The starting design is a 70-residue minibinder that lies against a phosphoesterase from Brevibacteriaceae, touching it with two helices and a C-terminal loop. Every structure and every verdict on binding here is a computed prediction, not a measurement.

Target sequence: MLPSDSSDELLSVGVTIDIPEPYGSELRGRRLQFGDARAETIPAHITIIPPCTIPAGSWPGVREHIVEVADQTSPFTIELRGTGTFRPVSPVVFVAVANGIAHCQSLSAQLRQGVLDQDLAFPYHPHVTIAQELDDERLDIAYDALADFELSFMVHGFGVYLHGPDGEWRLQDRVHFGP

Starting binder sequence: MSEIREIMHNLLLFYIEFGIRGIKDEDEIRTFKVKLDSGKEITVELTITELKKLLKEYYEENGYAKKPLQ

Folding the sequences together gives this model.
Amino acid sequence: MLPSDSSDELLSVGVTIDIPEPYGSELRGRRLQFGDARAETIPAHITIIPPCTIPAGSWPGVREHIVEVADQTSPFTIELRGTGTFRPVSPVVFVAVANGIAHCQSLSAQLRQGVLDQDLAFPYHPHVTIAQELDDERLDIAYDALADFELSFMVHGFGVYLHGPDGEWRLQDRVHFGP
Amino acid sequence: MSEIREIMHNLLLFYIEFGIRGIKDEDEIRTFKVKLDSGKEITVELTITELKKLLKEYYEENGYAKKPLQ
């Protein structure tokens, strides 16, 4: 079905940066331990483009745009350090991006053009979710448990995900940055 | 985006950064300067306690009832 010749059909697209192993699995495992069952199917990641619904007929042009942005992007360093929370606005605890925020913001802004330029419910702020939609006690546990977490890594690209008919997000492409 | 929504989005970003930095004096009045896309500058003076309440009320009342950020 995807991509489709019909411009009336819809696709959902997401763009993320993976957390390198073994730290991605460590964070995913901690998220499960806190009680957030989403980590059963969702690996640790930094969202660049949150789920964005577009006409299916737009996908070839959107993909070309994504590749062009990646080609113009140079590898950059992300440092993760400590925890934050979006409470009281959103019941989310996350590992904070301590370095690389501007690069993530710039990448997100460059990608969010044309049909991807959709209104966000919240301002874009890069982070690694480690607990979501749990009660405050469990969110506090997560906040404290990873307060000393640190990781520095080079980013060479990102993953593009499409929403499948079974309700699951599937990796469509891994797109590499330029030199 | 309306001016009020721009202000609230900027205030949320300031609040998130204060939380990450571990700011503990939530009852001290702080000054937040917001530069709008129009070029206007808005100054807001609030405590962190007041800011939390303002942000919660704004996002709940203005149709952001969906669940947390991904």

The binder's first helix lays Leu12, Leu13, Ile16 and Ile20 across a largely hydrophobic target surface made of Phe86, Val89, Phe94, Ala96, Pro123 and His125. On the same helix, Arg5 forms a salt bridge with target Asp119, His9 rests on target Pro123, and Tyr15 hydrogen-bonds to the backbone of target Arg87. The second helix covers target Pro88, Val89 and Phe122, while the loop runs past target Ala121 and Glu133 to reach Pro51.

Does the binder tolerate Lys66→Gly without losing affinity? Yes, and predicted affinity even improves. In the binder's loop, Lys66 only grazes target Ala121 and Phe122, whereas Gly66 makes a backbone-to-backbone hydrogen bond with target Val89. Glycine can adopt backbone angles that other residues resist, which may let the loop settle against the target. This variant becomes the best design so far.

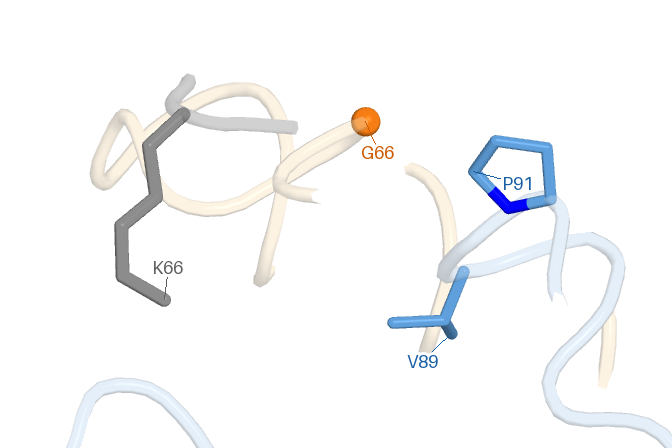
Lys66→Gly near target Val89 and Pro91, with the old binder laid onto the new pose, the old residue in gray, the new in orange and the target's residues in blue. Each close-up shows one of several predicted models, with close polar atoms joined by dashes; some don't hold up in repeat predictions, and the text doesn't count them.

Would you expect Lys52→Met with Leu55→Met to improve, impair or maintain binding? The pair is predicted to impair it severely. On the second helix, Lys52 lies against target Pro88 and Leu55 brushes target Val89. The variant cannot be placed reliably on the target, and those modest contacts do not explain so large a loss. Neither substitution is kept.

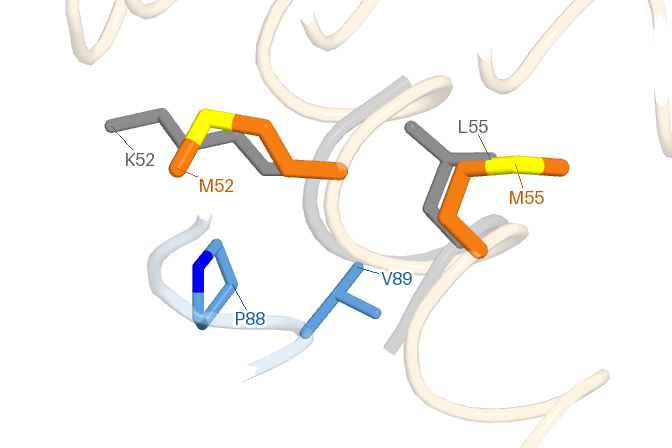
Lys52→Met and Leu55→Met beside target Pro88 and Val89.

How about Tyr15→Phe with Lys67→Leu: good idea or bad idea for binding? A bad one, as predicted binding drops. Phe15 still rests on target Pro88 but lacks the hydroxyl that bonds to the backbone of target Arg87. In the loop, the backbone of Lys67 bonds to target Ser90, while Leu67 finds no lasting contact. Either loss could matter, and the pair is set aside.

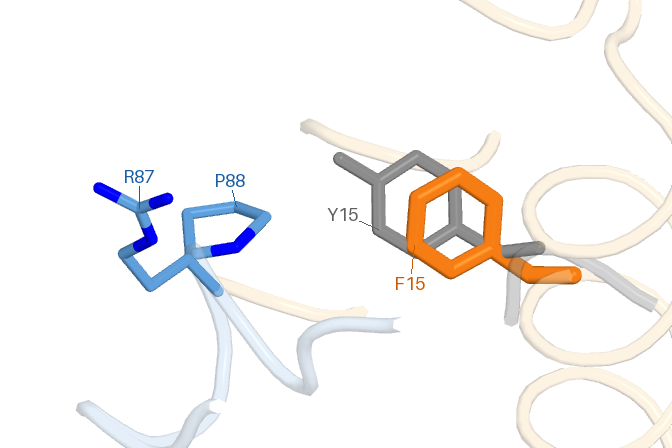
Tyr15→Phe beside target Arg87 and Pro88.

Suppose someone claims that His9→Leu with Ile16→Ser would impair recognition of the target. True? True, and the predicted loss is large. On the first helix, His9 sits against target Phe122 and Pro123, and Ile16 against target Phe86 and His125. No dependable pose emerges for the variant, which is discarded. Small, polar serine plausibly covers those rings poorly, though losing the histidine may hurt too.

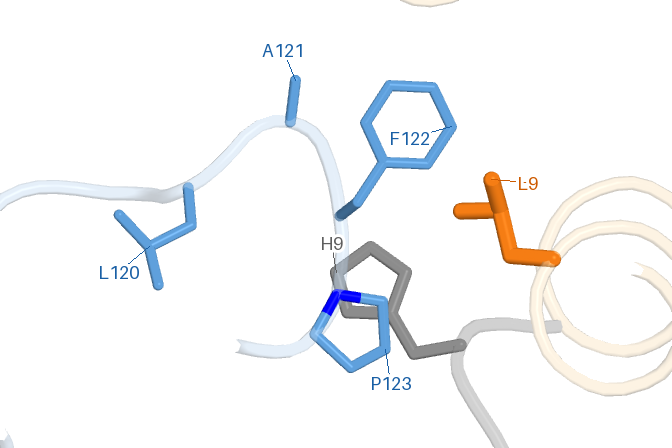
His9→Leu beside target Leu120, Ala121, Phe122 and Pro123.

Can the first helix take Leu13→Arg and Ile20→Phe with its affinity intact? No, modelled affinity falls steeply. Leu13 contacts target Pro123 and His125, and Ile20 contacts target Phe94 and Ala96. With no trustworthy placement for the variant, we can only infer that a charge at one site or a bulky ring at the other fits badly. Both original residues stay.

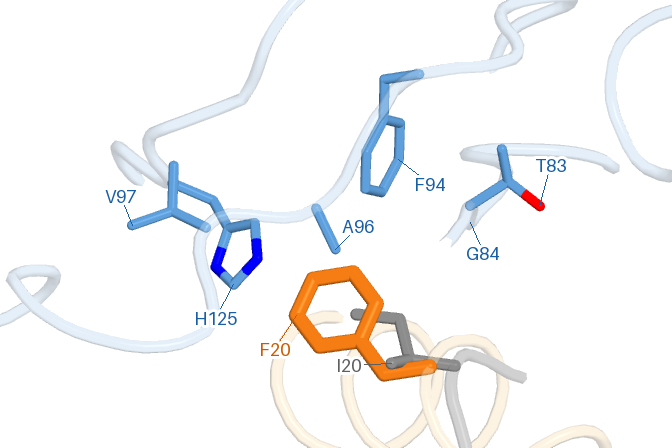
Ile20→Phe among target residues including Phe94, Ala96 and His125.

What is your estimate for Arg5→Ala with Tyr15→Arg: stronger, weaker or unchanged binding? Far weaker, by prediction, and the variant's position on the target is uncertain. Alanine cannot reproduce Arg5's salt bridge to target Asp119 or its hydrogen bond to the backbone of target Leu120. Arg15 removes the ring lying on target Pro88 and may bring like charges together near target Arg87. Either could be responsible, and both are dropped.

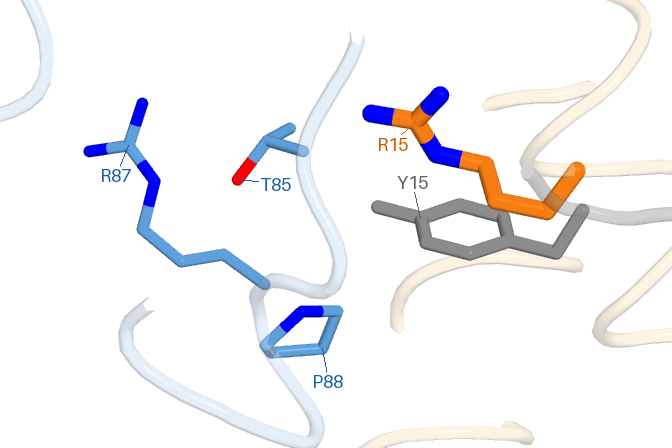
Tyr15→Arg beside target Thr85, Arg87 and Pro88.

Now, Pro68→Val with Leu69→Ile in the loop: good move or bad? Good, since computed affinity rises. Val68 keeps proline's contacts with target Gln132 and Glu133 and adds Val92. Leu69 only skims target Gln132 in the best design so far, but Ile69 nestles against target Phe86, Ser90 and Phe122, and its backbone bonds to Ser90. Removing proline's constraint may help its neighbor reach this aromatic patch, although the effects cannot be separated. Both are carried forward.

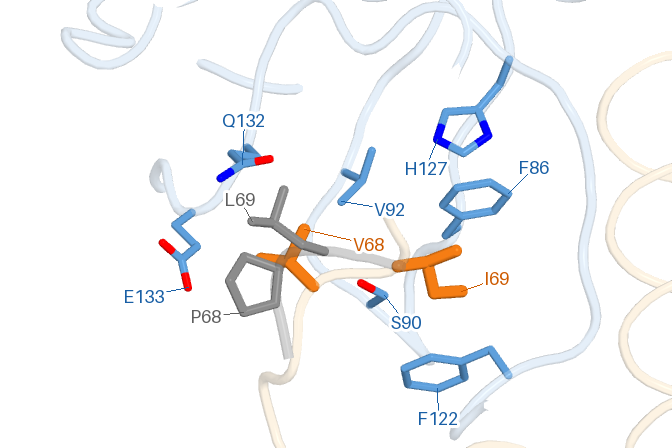
Pro68→Val and Leu69→Ile near target Phe86, Ser90, Val92, Phe122 and Gln132, with the old binder laid onto the new pose.

Is it true that His9→Trp with Tyr59→Phe would weaken recognition? Yes, recognition is predicted to suffer. Trp9 retains histidine's contacts with target Phe122 and Pro123 and adds Leu120, while Phe59 on the second helix touches target Val89 and Phe122 just as tyrosine does. The contacts offer no clear cause, and touching more of the target evidently need not help. The variant is left behind.

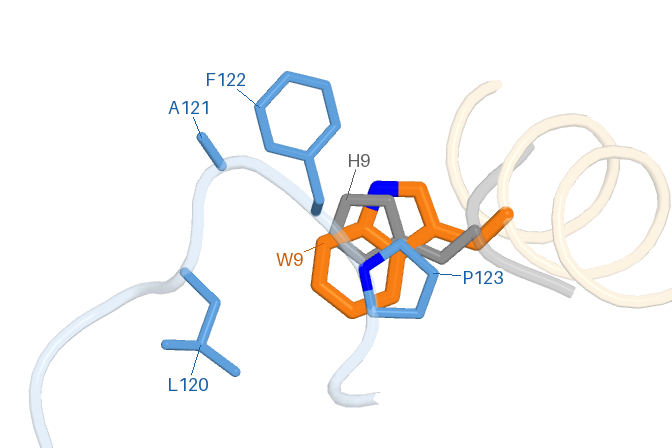
His9→Trp beside target Leu120, Ala121, Phe122 and Pro123.

Are Arg5→Lys and Ile16→Val tolerated together? They are, and modelled affinity improves as well. Lys5 preserves both the salt bridge to target Asp119 and the bond to the backbone of target Leu120. Val16 stays on target Phe86 and exchanges His125 for Phe94, so a smaller branched side chain may fit better against the two phenylalanines. Although binder Tyr15 loses its bond to target Arg87, this is the new best design so far.

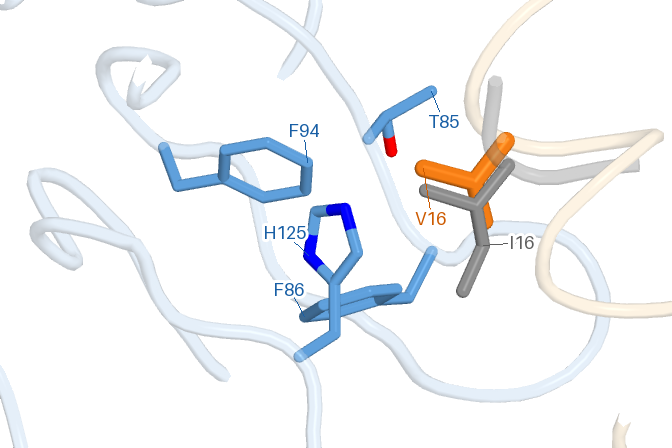
Ile16→Val beside target Thr85, Phe86, Phe94 and His125.

Will Tyr64→Leu with Gln70→Tyr raise binding, lower it or leave it alone? The prediction is a rise. Leu64 occupies tyrosine's place against target Ala121 and Phe122. At the binder's tip, Tyr70 keeps contact with target Pro51 but gives up Gln70's contact with Pro50 and its backbone hydrogen bonds to target Thr47 and His127. Aromatic rings often stack well on proline, but the contacts alone do not account for the gain. Both substitutions are adopted.

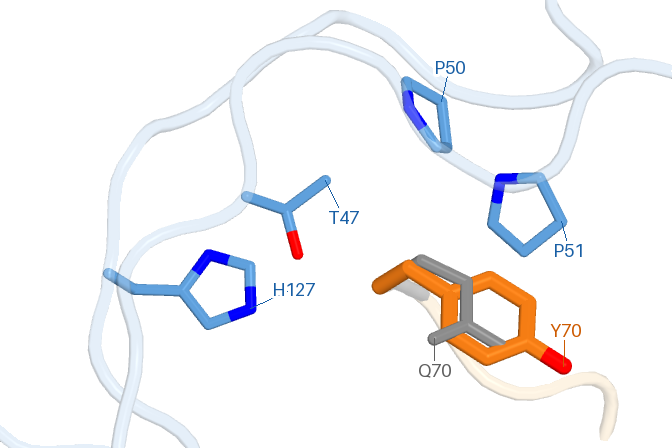
Gln70→Tyr beside target Thr47, Pro50, Pro51 and His127.

And Leu12→Phe on its own: good or bad for binding? Bad, with predicted binding going down. Leu12 sits in the first helix against target Val89 and Pro123, and Phe12 adds target Phe86. Hydrogen bonds even reappear from binder Tyr15, Gly66 and Tyr70 to target Arg87, Val89 and His127, respectively. These gains leave the result unexplained, though the larger ring may crowd the interface. Leucine stays.

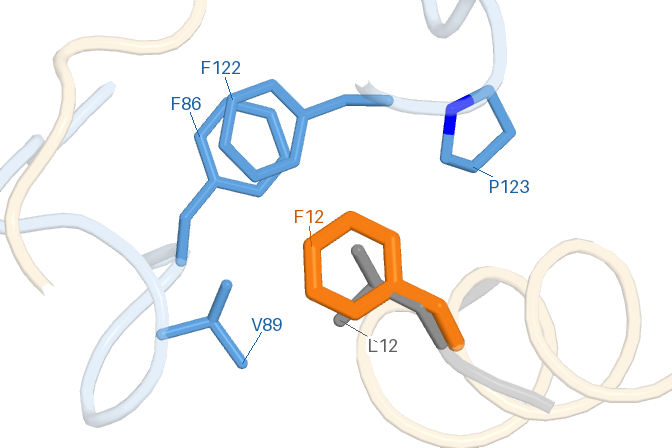
Leu12→Phe among target Phe86, Val89, Phe122 and Pro123.

Would you agree that Leu13→Met with Ile69→Ser should impair recognition? It is predicted to, and greatly. Met13 keeps leucine's contacts with target Pro123 and His125, but Ser69 leaves target Phe86, Ser90 and Phe122 and merely brushes Gln132. Binder Val68 takes over contacts with Ser90 and Phe122, while binder Lys5 and His9 lose their bonds to the target backbone. Removal of a hydrophobic anchor at position 69 seems the likelier cause, though it is not tested alone. Neither is retained.

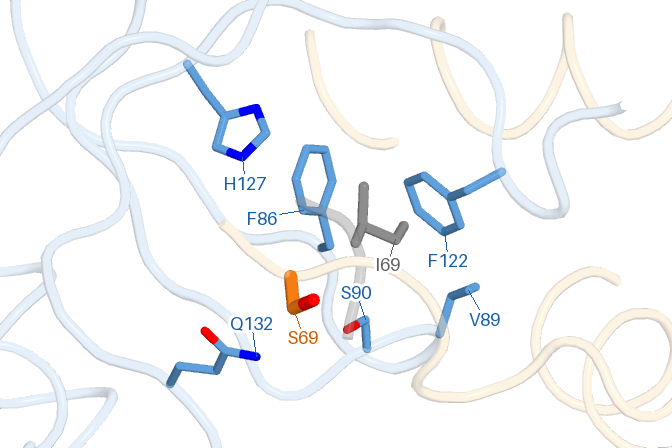
Ile69→Ser among target residues including Phe86, Ser90, Phe122 and Gln132.

Does affinity survive Val16→Asp? No, computed affinity falls sharply, and no reliable bound arrangement is found. Val16 lies against target Phe86 and Phe94. Burying a carboxylate there would mean stripping away its water with no charged partner in return, which probably explains the loss. Valine remains.

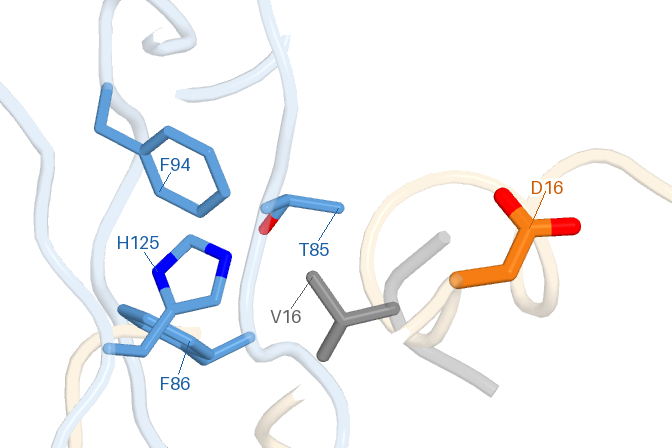
Val16→Asp near target Phe86, Phe94 and His125, with the variant laid onto the earlier design's pose.

Is His9→Asn likely to strengthen, weaken or preserve binding? It is expected to weaken it a great deal. In the best design so far, His9 hydrogen-bonds to the backbone of target Ala121 and lies against Phe122 and Pro123. Asn9 keeps only Pro123, and a restored bond from binder Tyr15 to target Arg87 does not compensate. Histidine is kept, and its advantage appears to be a flat packing surface and a hydrogen-bonding group in one compact ring.

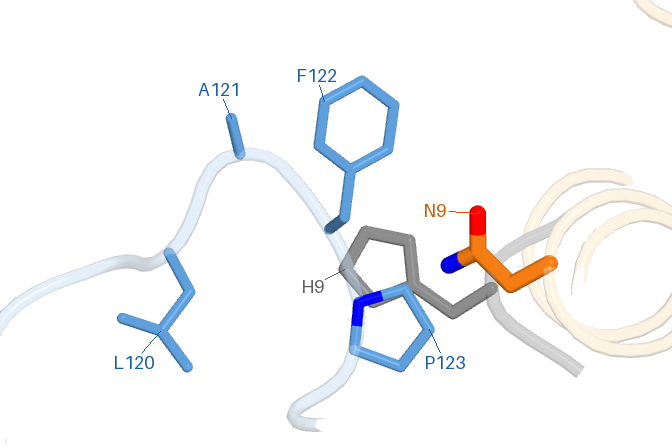
His9→Asn beside target Leu120, Ala121, Phe122 and Pro123.

What about Phe14→Tyr with Ala65→Leu, a good idea or a poor one? A good one, for predicted affinity climbs. Position 14 makes no persistent target contact with either ring. Ala65 makes none either, but Leu65 reaches target Val89, and the backbone bond between binder Gly66 and that valine returns. The new hydrophobic contact is the more plausible contributor, though the two changes arrive together. Both join the best design so far.

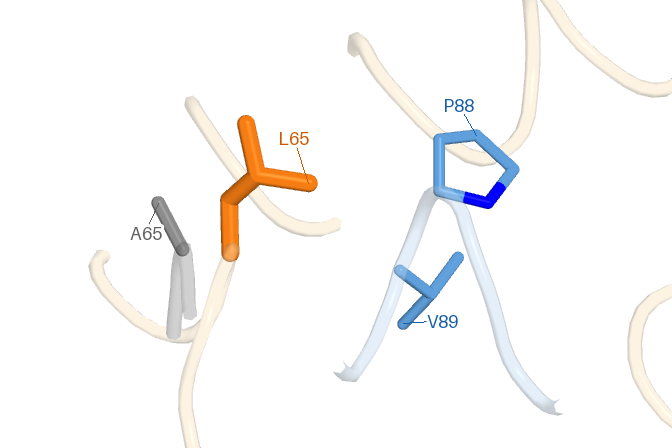
Ala65→Leu beside target Pro88 and Val89.

True or false: Leu64→Ile with Leu65→Asn would harm recognition? True, by a wide margin in the prediction. Ile64 still meets target Ala121 and Phe122, and Asn65 still meets target Val89, so the contacts do not reveal why. A polar amide may be a poor partner for valine, or isoleucine's branching near the backbone may strain the loop. Both leucines stay.

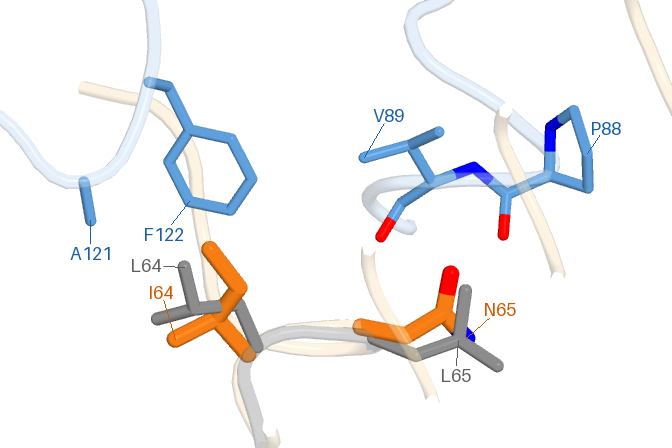
Leu64→Ile and Leu65→Asn beside target Pro88, Val89, Ala121 and Phe122.

Can His9→Val and Leu64→Val be made at no cost in affinity? No, the modelled cost is heavy. Val64 keeps leucine's contacts with target Ala121 and Phe122, but Val9 loses histidine's hold on both and touches only Pro123. Binder Lys5 also loses its links to target Asp119 and Leu120, while binder Tyr15 and Tyr70 gain contacts with target Arg87 and Pro50. This suggests that the start of the first helix loosens, and the variant is rejected.

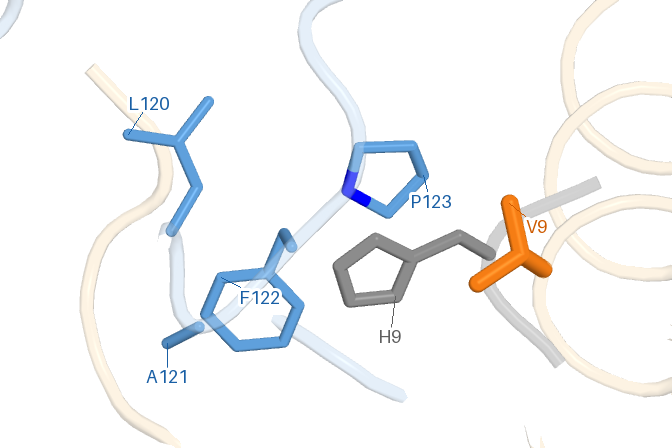
His9→Val beside target Leu120, Ala121, Phe122 and Pro123.

The best design overall therefore carries Arg5→Lys, Phe14→Tyr, Ile16→Val, Tyr64→Leu, Ala65→Leu, Lys66→Gly, Pro68→Val, Leu69→Ile and Gln70→Tyr. It is predicted to bind far better than the starting design, and its interface is modelled with confidence.

Final binder sequence: MSEIKEIMHNLLLYYVEFGIRGIKDEDEIRTFKVKLDSGKEITVELTITELKKLLKEYYEENGLLGKVIY

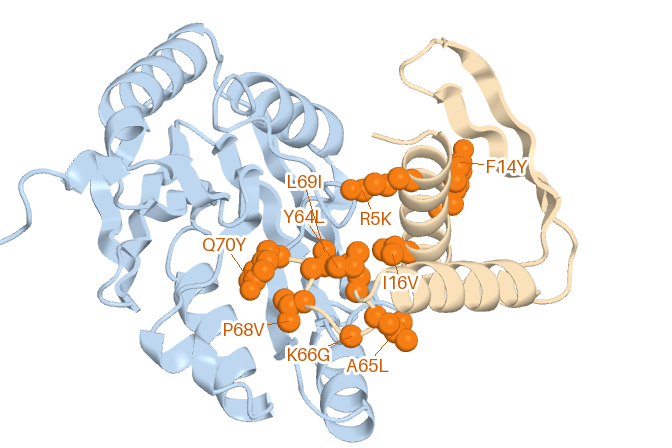
The whole final complex, with the target in pale blue, the binder in pale orange and the side chains that differ from the start as orange spheres.

So what does this target want from a binder? Along the first helix, the predictions favor aliphatic side chains of moderate size, with Leu12, Leu13, Val16 and Ile20 covering the surface around target Phe86, Phe94 and Pro123. They also favor histidine at position 9, where it both packs and hydrogen-bonds, and a positive charge at position 5 facing target Asp119. Binder Tyr15, Lys52 and Tyr59 cover target Pro88, Val89 and Phe122, though the case for each rests on paired substitutions.

In the loop, the predictions favor leucines at 64 and 65, glycine at 66, and branched hydrophobic residues at 68 and 69, with the backbone bonding to target Val89 and Ser90 and Tyr70 resting on target Pro51. They argue most directly against aspartate at 16, phenylalanine at 12 and asparagine at 9, and more tentatively against polar side chains at 13, 65 or 69 and extra bulk at 20.